# Mutations in a helical minibinder against ribonuclease VapC

A proline in a surface loop, just beyond a neighbouring tryptophan and phenylalanine, marks the site studied here on ribonuclease VapC from an Alphaproteobacteria bacterium. The binder is a 73-residue protein with two helices. All structures and outcomes are computed predictions, not measurements.

Target sequence: MSWVIDASVAVLWFVPSPLSPTALALLDDGAPLMAPDLIVVEVANVLWKRERYAGTDALDIAGAVAVLTGGALRLRLAAGQLPVAIDMARRVGRSVAECLYVALAVDEDATLVTADRRLVDRLRPTLYGRRVRLLDDLATGEGPGGRP

Starting binder: KKEDEKKKWKKYEKGYLKVSKEAFKEFREGKKKVLKKSKDEDDLSASLRASVRVLARKLLRALKWYMKELKNN

In silico complex, binder last:
């Protein structure tokens, strides 16, 4: 099973939240993790905003970049997914950046794990619904379609 | 309710981030050593993945400790 992850999941490796243990378990599990290289910029920006907003010692942003580019992820060129992502964004009404992750999952015959419930809900009735999983559901052991 | 849990997490965030900052420093230093010693791309890739798993386990341990502290306080 191959996973694509987005910034909403990867940020949880660097900023603690109730779902951070689940996100870190993906990193420890050894299953292949993939993402468009855009993820590095998105995570860096989130961490920069947190540092600026919180006014406390923040995580070393360069350190986070080193993890993202240093073996945690198989990074793919985002430009390679853009034509599909733009067409998808027009059809489902989500941003090009969000659809970029879904487009990679389709291309790699993989599944996107995201912490964004709204994205999952939007995609569920589309042909892309089988390509998206909510991180919360992995924490409970439930599959997206496997509820009792 | 998620907003309330986020506020609680902010109290422990600073302590966890200090621990994680040290873990990331160790990871970066180890990465430099791996880059110097690696003989080919396969060896480099395997060594970096192993370093990432060590980091993930350190962060999981620290995080579980702070989650217990949050519940107990």
């Amino acid at each position: 099973m191959s996973w694509v992850i987005d910034a909403s999941v990867a940020v949880l490796w660097f900023v603690p939240s109730p779902l951070s243990p689940t996100a870190l378990a993906l990193l420890d599990d050894g299953a292949p993790l993939m993402a468009p290289d855009l993820i590095v910029v998105e995570v860096a920006n989130v961490l920069w905003k947190r540092e600026r907003y919180a006014g406390t010692d923040a995580l070393d942003i360069a350190g986070a970049v080193a993890v993202l580019t240093g073996g945690a992820l198989r990074l793919r060129l985002a430009a390679g997914q853009l034509p599909v992502a733009i067409d998808m964004a027009r059809r489902v009404g989500r941003s090009v950046a969000e659809c970029l992750y879904v487009a990679l999952a389709v291309d790699e015959d993989a599944t996107l794990v995201t912490a964004d419930r709204r994205l999952v809900d939007r995609l569920r009735p589309t042909l892309y619904g089988r390509r998206v999983r909510l991180l919360d559901d992995l924490a409970t052991g439930e599959g997206p379609g496997g509820r009792p | 309710k998620k907003e309330d849990e986020k506020k609680k997490w902010k109290k422990y965030e600073k302590g966890y981030l200090k621990v994680s900052k040290e873990a990331f420093k160790e990871f970066r230093e180890g990465k430099k050593k791996v880059l110097k010693k690696s003989k080919d791309e396969d060896d480099l890739s395997a060594s970096l993945r192993a370093s990432v798993r060590v980091l993930a386990r350190k962060l999981l341990r620290a995080l579980k400790w702070y989650m217990k502290e949050l519940k107990n306080n």

Initially, the binder's first helix runs from target Pro16 past Phe14 to Val67. Its second lies along target Pro21, Leu24 and Leu27, and forms a salt bridge with Asp28. Each round mutates the running best, beginning with this design, and is compared with it. Mutated residues always belong to the binder.

## Methionine in place of Leu60

Leu60, in the second helix, rests against target Pro21 and Leu24. With methionine there, predicted affinity is essentially unchanged, and the mutation is not kept. Met60 retains both partners and reaches target Ala25, so a flexible, nonpolar side chain seems to serve about as well as leucine.

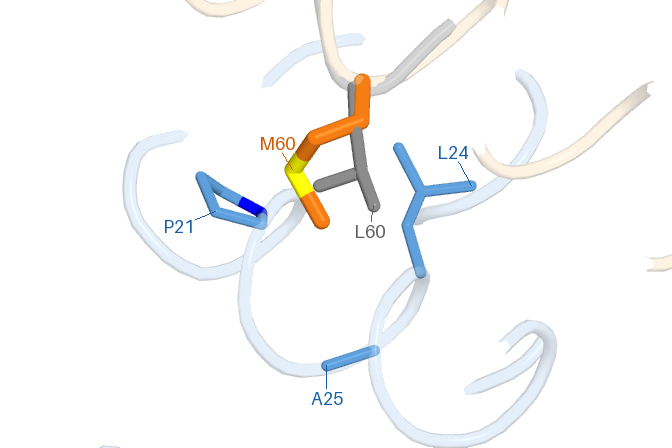
Methionine (orange) in place of Leu60 (gray), beside target Pro21, Leu24 and Ala25 (blue). Each close-up shows one of several predicted models, with close polar atoms joined by dashes; only those that persist from model to model count as bonds in the text.

## Arginine in place of Glu13, tyrosine in place of Arg49

Glu13, in the first helix, contacts target Pro16, while Arg49, in the second, grazes target Gly71. The variant scores below the running best and is dropped. Its placement on the target is uncertain, so contacts cannot show whether the charge reversal or the new ring is responsible.

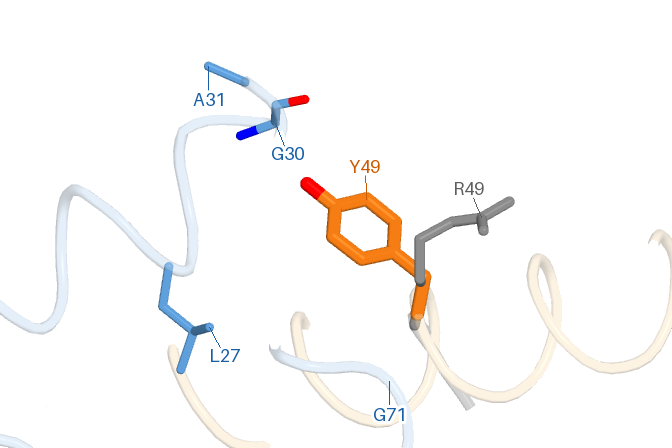
Tyrosine in place of Arg49, near target Leu27, Gly30 and Gly71.

## Phenylalanine in place of Tyr16, glycine in place of Arg49

Tyr16 lies against target Pro16 from the first helix, and Arg49 has only its marginal contact with target Gly71. Predicted affinity holds level, and neither mutation is retained. Phe16 still meets the proline, while Gly49 has no stable partner. The hydroxyl and the arginine side chain both appear dispensable in this design.

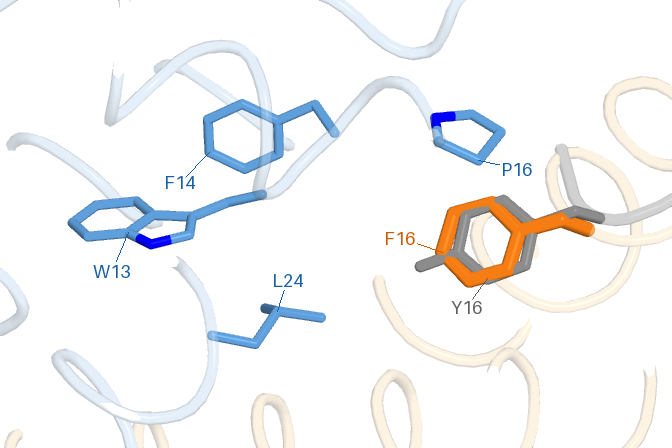
Phenylalanine in place of Tyr16, with target Trp13, Phe14 and Pro16.

## Proline in place of Leu60

This round changes only Leu60, the neighbour of target Pro21 and Leu24. Predicted affinity falls sharply, and leucine stays. No reliable complex emerges. Proline lacks a backbone amide hydrogen and probably distorts the second helix where it meets the target.

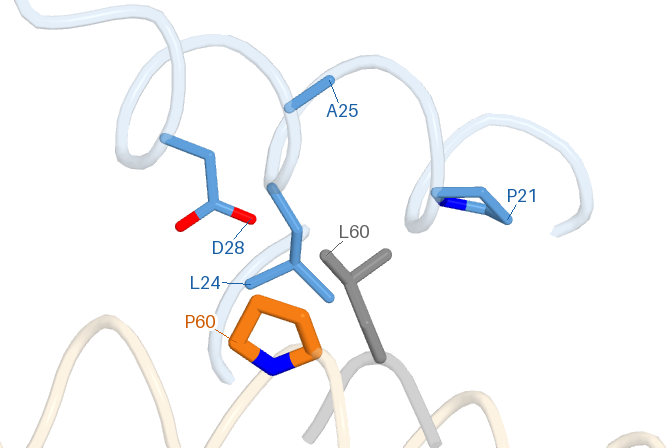
Proline in place of Leu60, near target Pro21, Leu24 and Asp28.

## Phenylalanine in place of Leu60, alanine in place of Leu63

These leucines sit a helical turn apart, Leu60 on target Pro21 and Leu24, and Leu63 on target Pro16, Ser20 and Pro21. The pair gives lower predicted affinity and is discarded. The binding geometry is unresolved. The ring may crowd the surface, or alanine may leave a gap, but the effects cannot be separated.

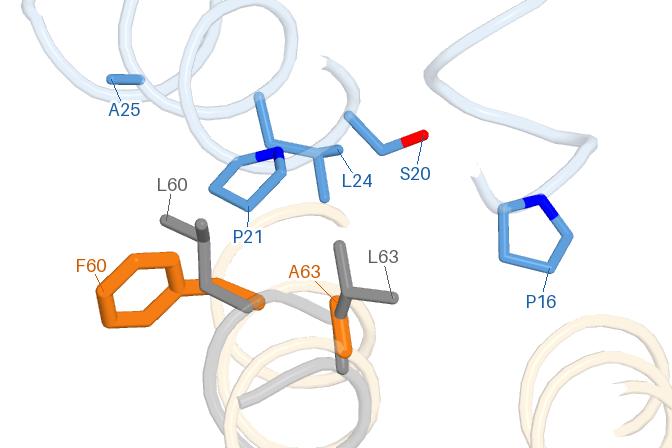
Phenylalanine in place of Leu60 and alanine in place of Leu63, laid onto the earlier design's pose beside target Pro16, Pro21 and Leu24.

## Tyrosine in place of both Glu13 and Phe27

In the first helix, Glu13 touches target Pro16, and Phe27 covers target Ala66 and Val67. This variant scores below the running best and is set aside. It cannot be positioned with confidence, leaving open whether the lost acid or the added hydroxyl at position 27 matters more.

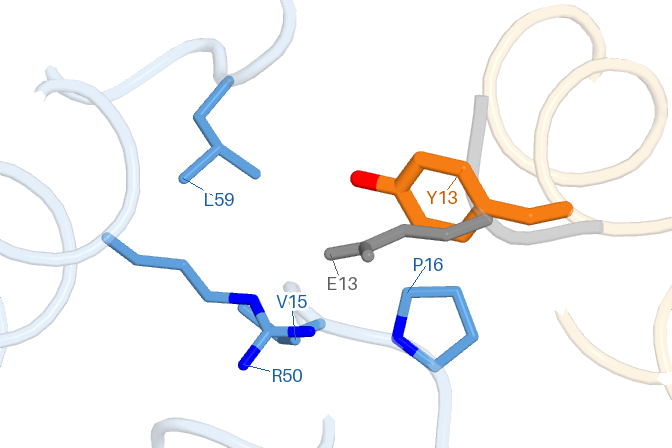
Tyrosine in place of Glu13, near target Pro16, Arg50 and Leu59.

## Tyrosine in place of Leu17

Leu17, in the first helix, contacts target Leu59. Predicted affinity rises with tyrosine, and this variant becomes the running best. Tyr17 keeps that partner and extends to target Pro16, Thr56 and Ala58. The larger ring probably bridges loops that leucine cannot span, and aromatic faces pair well with proline. Binder Tyr16 also gains a hydrogen bond to the backbone of target Trp13, although binder Leu48 loses target Gly70.

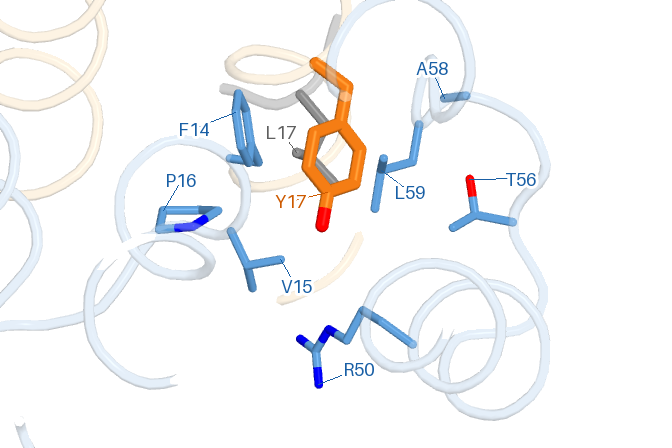
Tyrosine in place of Leu17, among target Pro16, Thr56, Ala58 and Leu59.

## Leucine in place of Arg53, phenylalanine in place of Leu60

Arg53, in the second helix, lies against target Asp28 and hydrogen-bonds to its backbone. Leu60 contacts target Pro21 and Leu24. Predicted affinity is much lower, so both original residues remain. The model offers no dependable arrangement. Leucine's side chain cannot supply the hydrogen bond, but the ring at position 60 could also account for the loss.

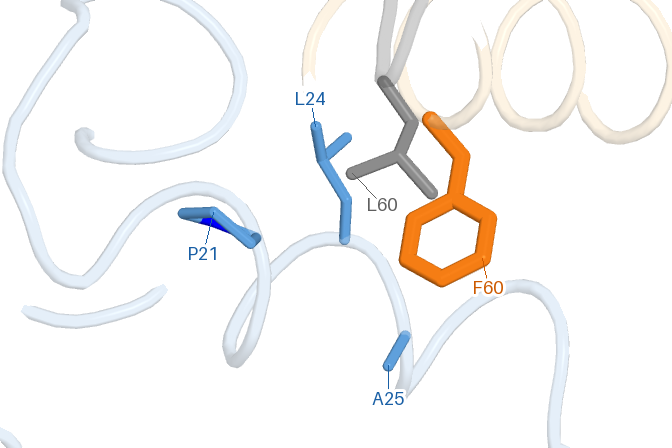
Phenylalanine in place of Leu60, beside target Pro21, Leu24 and Ala25.

## Valine in place of Tyr17

Tyr17 spans target Pro16, Thr56, Ala58 and Leu59. The valine variant scores far below the running best, and tyrosine is retained. Val17 makes no persistent target contact, and contacts from binder Phe27 and Arg53 also lapse. The order of tyrosine, leucine and valine suggests that reach matters here.

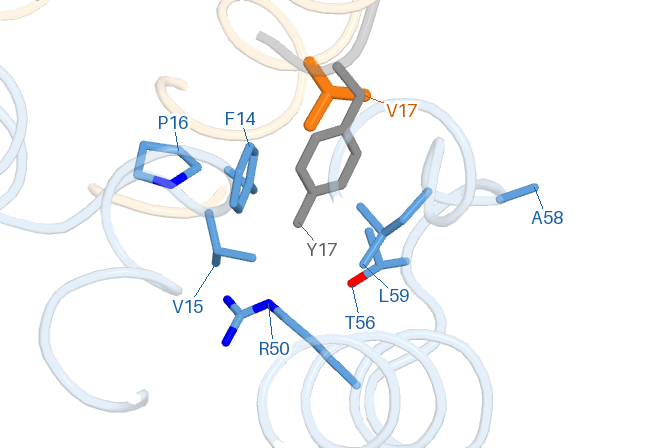
Valine in place of Tyr17, with target Pro16, Thr56, Ala58 and Leu59.

## Tyrosine in place of Trp9, arginine in place of Lys31

At opposite ends of the first helix's binding face, Trp9 now only brushes target Pro16, and Lys31 touches target Gly70. Together the mutations score above the running best, and both are carried forward. Arg31 adds a hydrogen bond to the backbone of target Gly70, while Tyr9 has no lasting contact. The salt bridge from binder Arg28 to target Asp60 disappears. The new hydrogen bond is a plausible source of the gain, though neither mutation is tested alone.

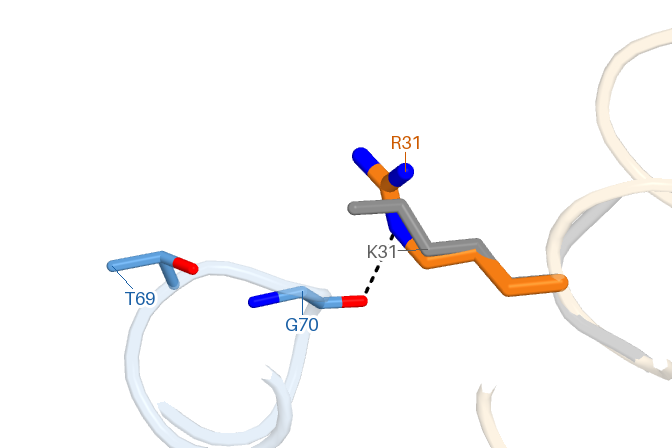
Arginine in place of Lys31, beside target Thr69 and Gly70.

## Tyrosine in place of Arg28, phenylalanine in place of Leu60

Arg28, in the first helix, currently has no consistent partner, whereas Leu60 still meets target Pro21 and Leu24. Predicted affinity falls steeply, and the pair is rejected. Again the complex is poorly defined. Every variant containing Phe60 loses ground, which casts suspicion on the rigid ring, but each also carries another mutation.

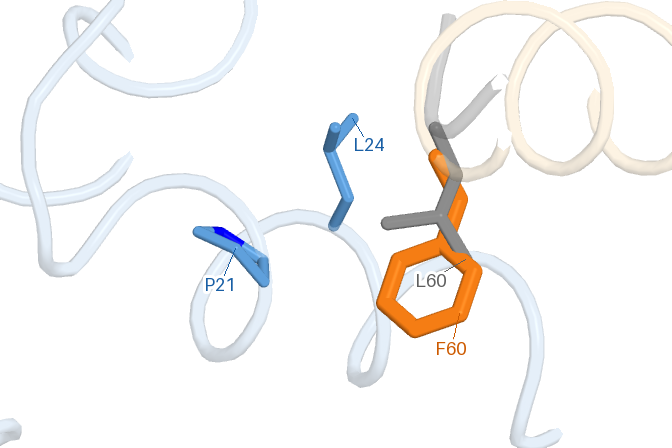
Phenylalanine in place of Leu60, against target Pro21 and Leu24.

## Asparagine in place of Arg53, valine in place of Ala56

In the second helix, Arg53 contacts target Asp28, and Ala56 sits against target Leu27 and Asp28. Predicted affinity is lower, and the running best stands. Asn53 scarcely reaches the aspartate, while Val56 adds target Leu24. Binder Glu13 leaves target Pro16, and binder Tyr16 loses its hydrogen bond. Extra bulk at position 56 may shift the binder, though the shorter residue at 53 could contribute.

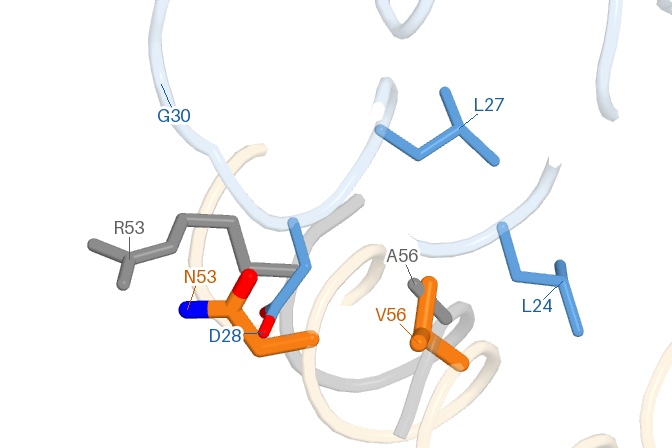
Valine in place of Ala56 and asparagine in place of Arg53, near target Leu24, Leu27 and Asp28.

## Tyrosine in place of Phe27, lysine in place of Leu60

Phe27 now rests on target Val67 and Gly70, and Leu60 on target Pro21 and Leu24. The combination scores below the running best and is not adopted. Tyr27 hydrogen-bonds to the backbone of target Gly70, Lys60 forms a salt bridge with target Asp28, and binder Arg28 regains target Asp60. However, position 60 loses target Pro21, and binder Glu13 and Tyr16 lose the same interactions as in the preceding round. The new polar bonds apparently fail to compensate for the poorer fit.

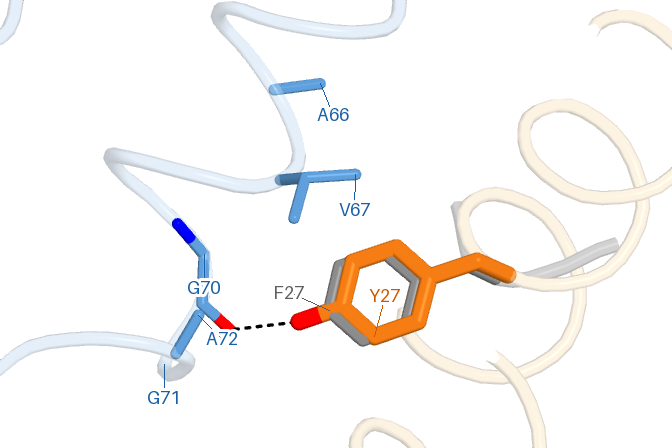
Tyrosine in place of Phe27, with target Ala66, Val67 and Gly70.

## Leucine in place of Phe24, isoleucine in place of Leu59

Phe24, in the first helix, contacts target Phe14, Asp60, Gly63, Ala64 and Val67. Binder Leu59, in the second, meets target Leu24. The variant has far lower predicted affinity and is abandoned. With no trustworthy model of the complex, contacts do not explain the result. Both mutations preserve nonpolar character, so shape at either position may be responsible.

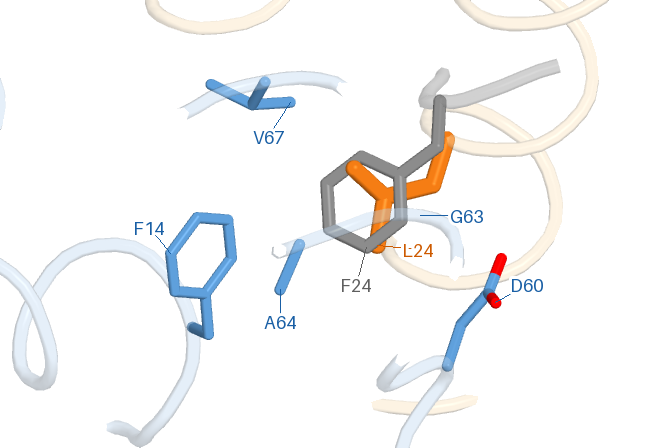
Leucine in place of Phe24, near target Phe14, Gly63 and Val67.

## Phenylalanine in place of Tyr16, isoleucine in place of Phe24

Tyr16 touches target Pro16 and hydrogen-bonds to the backbone of target Trp13. Phe24 occupies the patch around target Phe14, Gly63 and Val67. Predicted affinity rises, making this the new running best. Phe16 gives up the hydrogen bond but contacts target Val15 as well as Pro16. Ile24 keeps the core of its patch while releasing target Asp60 and Ala64, and binder Phe27 loses target Gly70.

A closer nonpolar fit may explain the gain. The earlier neutral result with Phe16 points towards Ile24, but that variant had a different background and another mutation, so the credit remains unassigned.

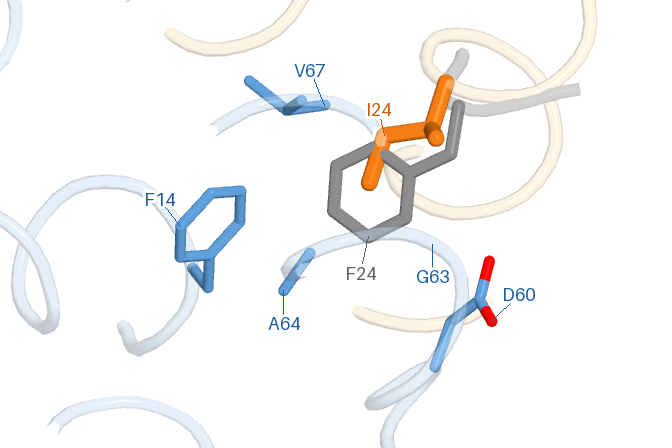
Isoleucine in place of Phe24, near target Phe14, Gly63 and Val67.

## Methionine in place of Lys1, lysine in place of Glu22

Neither Lys1, at the amino terminus, nor Glu22, in the first helix, has a regular target partner. The variant scores about level with the running best and is not kept. The new residues also make no stable contact, which probably explains why their charges matter so little.

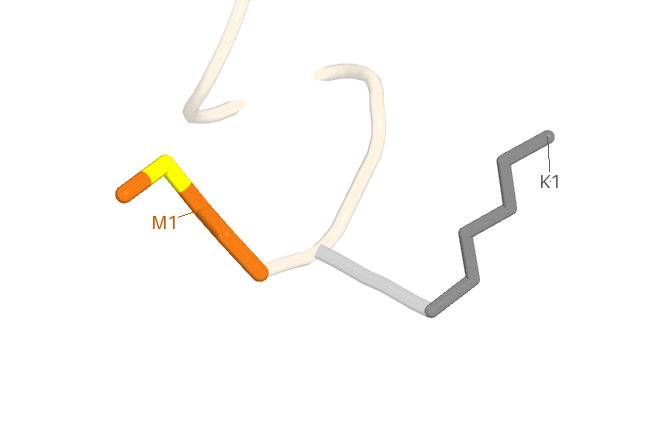
Methionine in place of Lys1, with the old binder laid onto the new pose and no target residue close enough to draw.

## Glutamine in place of Lys10, glutamate in place of Ala56

Lys10, in the first helix, lightly touches target Ala54, and Ala56 adjoins target Leu27 and Asp28. Predicted affinity falls, and both mutations are dropped. Gln10 makes no sustained contact. Glu56 reaches target Leu24 and Leu27 but brings a negative charge near target Asp28, which loses its salt bridge with binder Arg57. Repulsion is a likely cause, perhaps with the crowding suspected for valine, although the effect is not isolated.

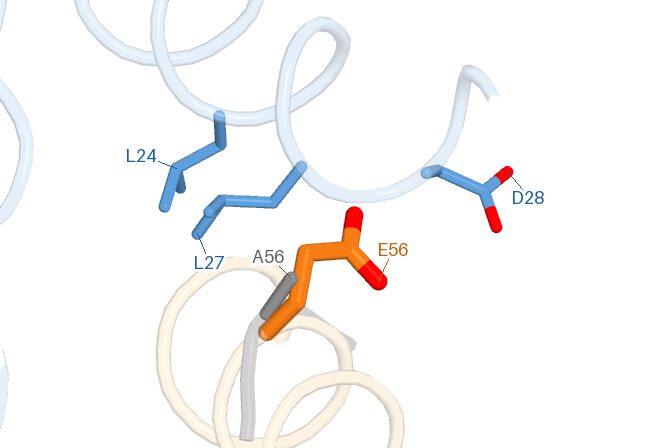
Glutamate in place of Ala56, beside target Leu24, Leu27 and Asp28.

## The resulting design and the target's preferences

The overall best design carries Tyr9, Phe16, Tyr17, Ile24 and Arg31. It scores far above the starting binder, and its interface is predicted with confidence.

Final binder: KKEDEKKKYKKYEKGFYKVSKEAIKEFREGRKKVLKKSKDEDDLSASLRASVRVLARKLLRALKWYMKELKNN

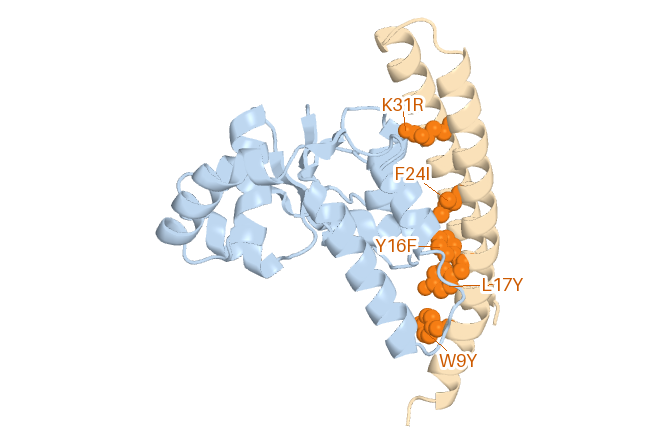
The whole final complex, with the target pale blue, the binder pale orange and side chains that differ from the start as orange spheres.

The predictions favor a largely nonpolar face bordered by polar contacts. The clearest preference is for a large aromatic residue at binder position 17, bridging target Pro16, Ala58 and Leu59. In the first helix, they also favor Phe16 together with Ile24, and Phe27 over target Val67. At the edges, binder Arg31 hydrogen-bonds to target Gly70, and binder Glu13 pairs with target Arg50 in the final model.

In the second helix, the predictions favor leucine or methionine at position 60, against target Pro21 and Leu24, with Leu59 and Leu63 retained alongside. Target Asp28 appears best served by a small residue at binder position 56, flanked by Arg53 and Arg57.

The clearest things to avoid, each tested alone, are valine at binder position 17 and proline at 60. Paired mutations also argue, less directly, against phenylalanine or lysine at 60, tyrosine at 27, and bulk or negative charge at 56. Added polar bonds do not raise predicted affinity reliably when the surrounding nonpolar fit suffers.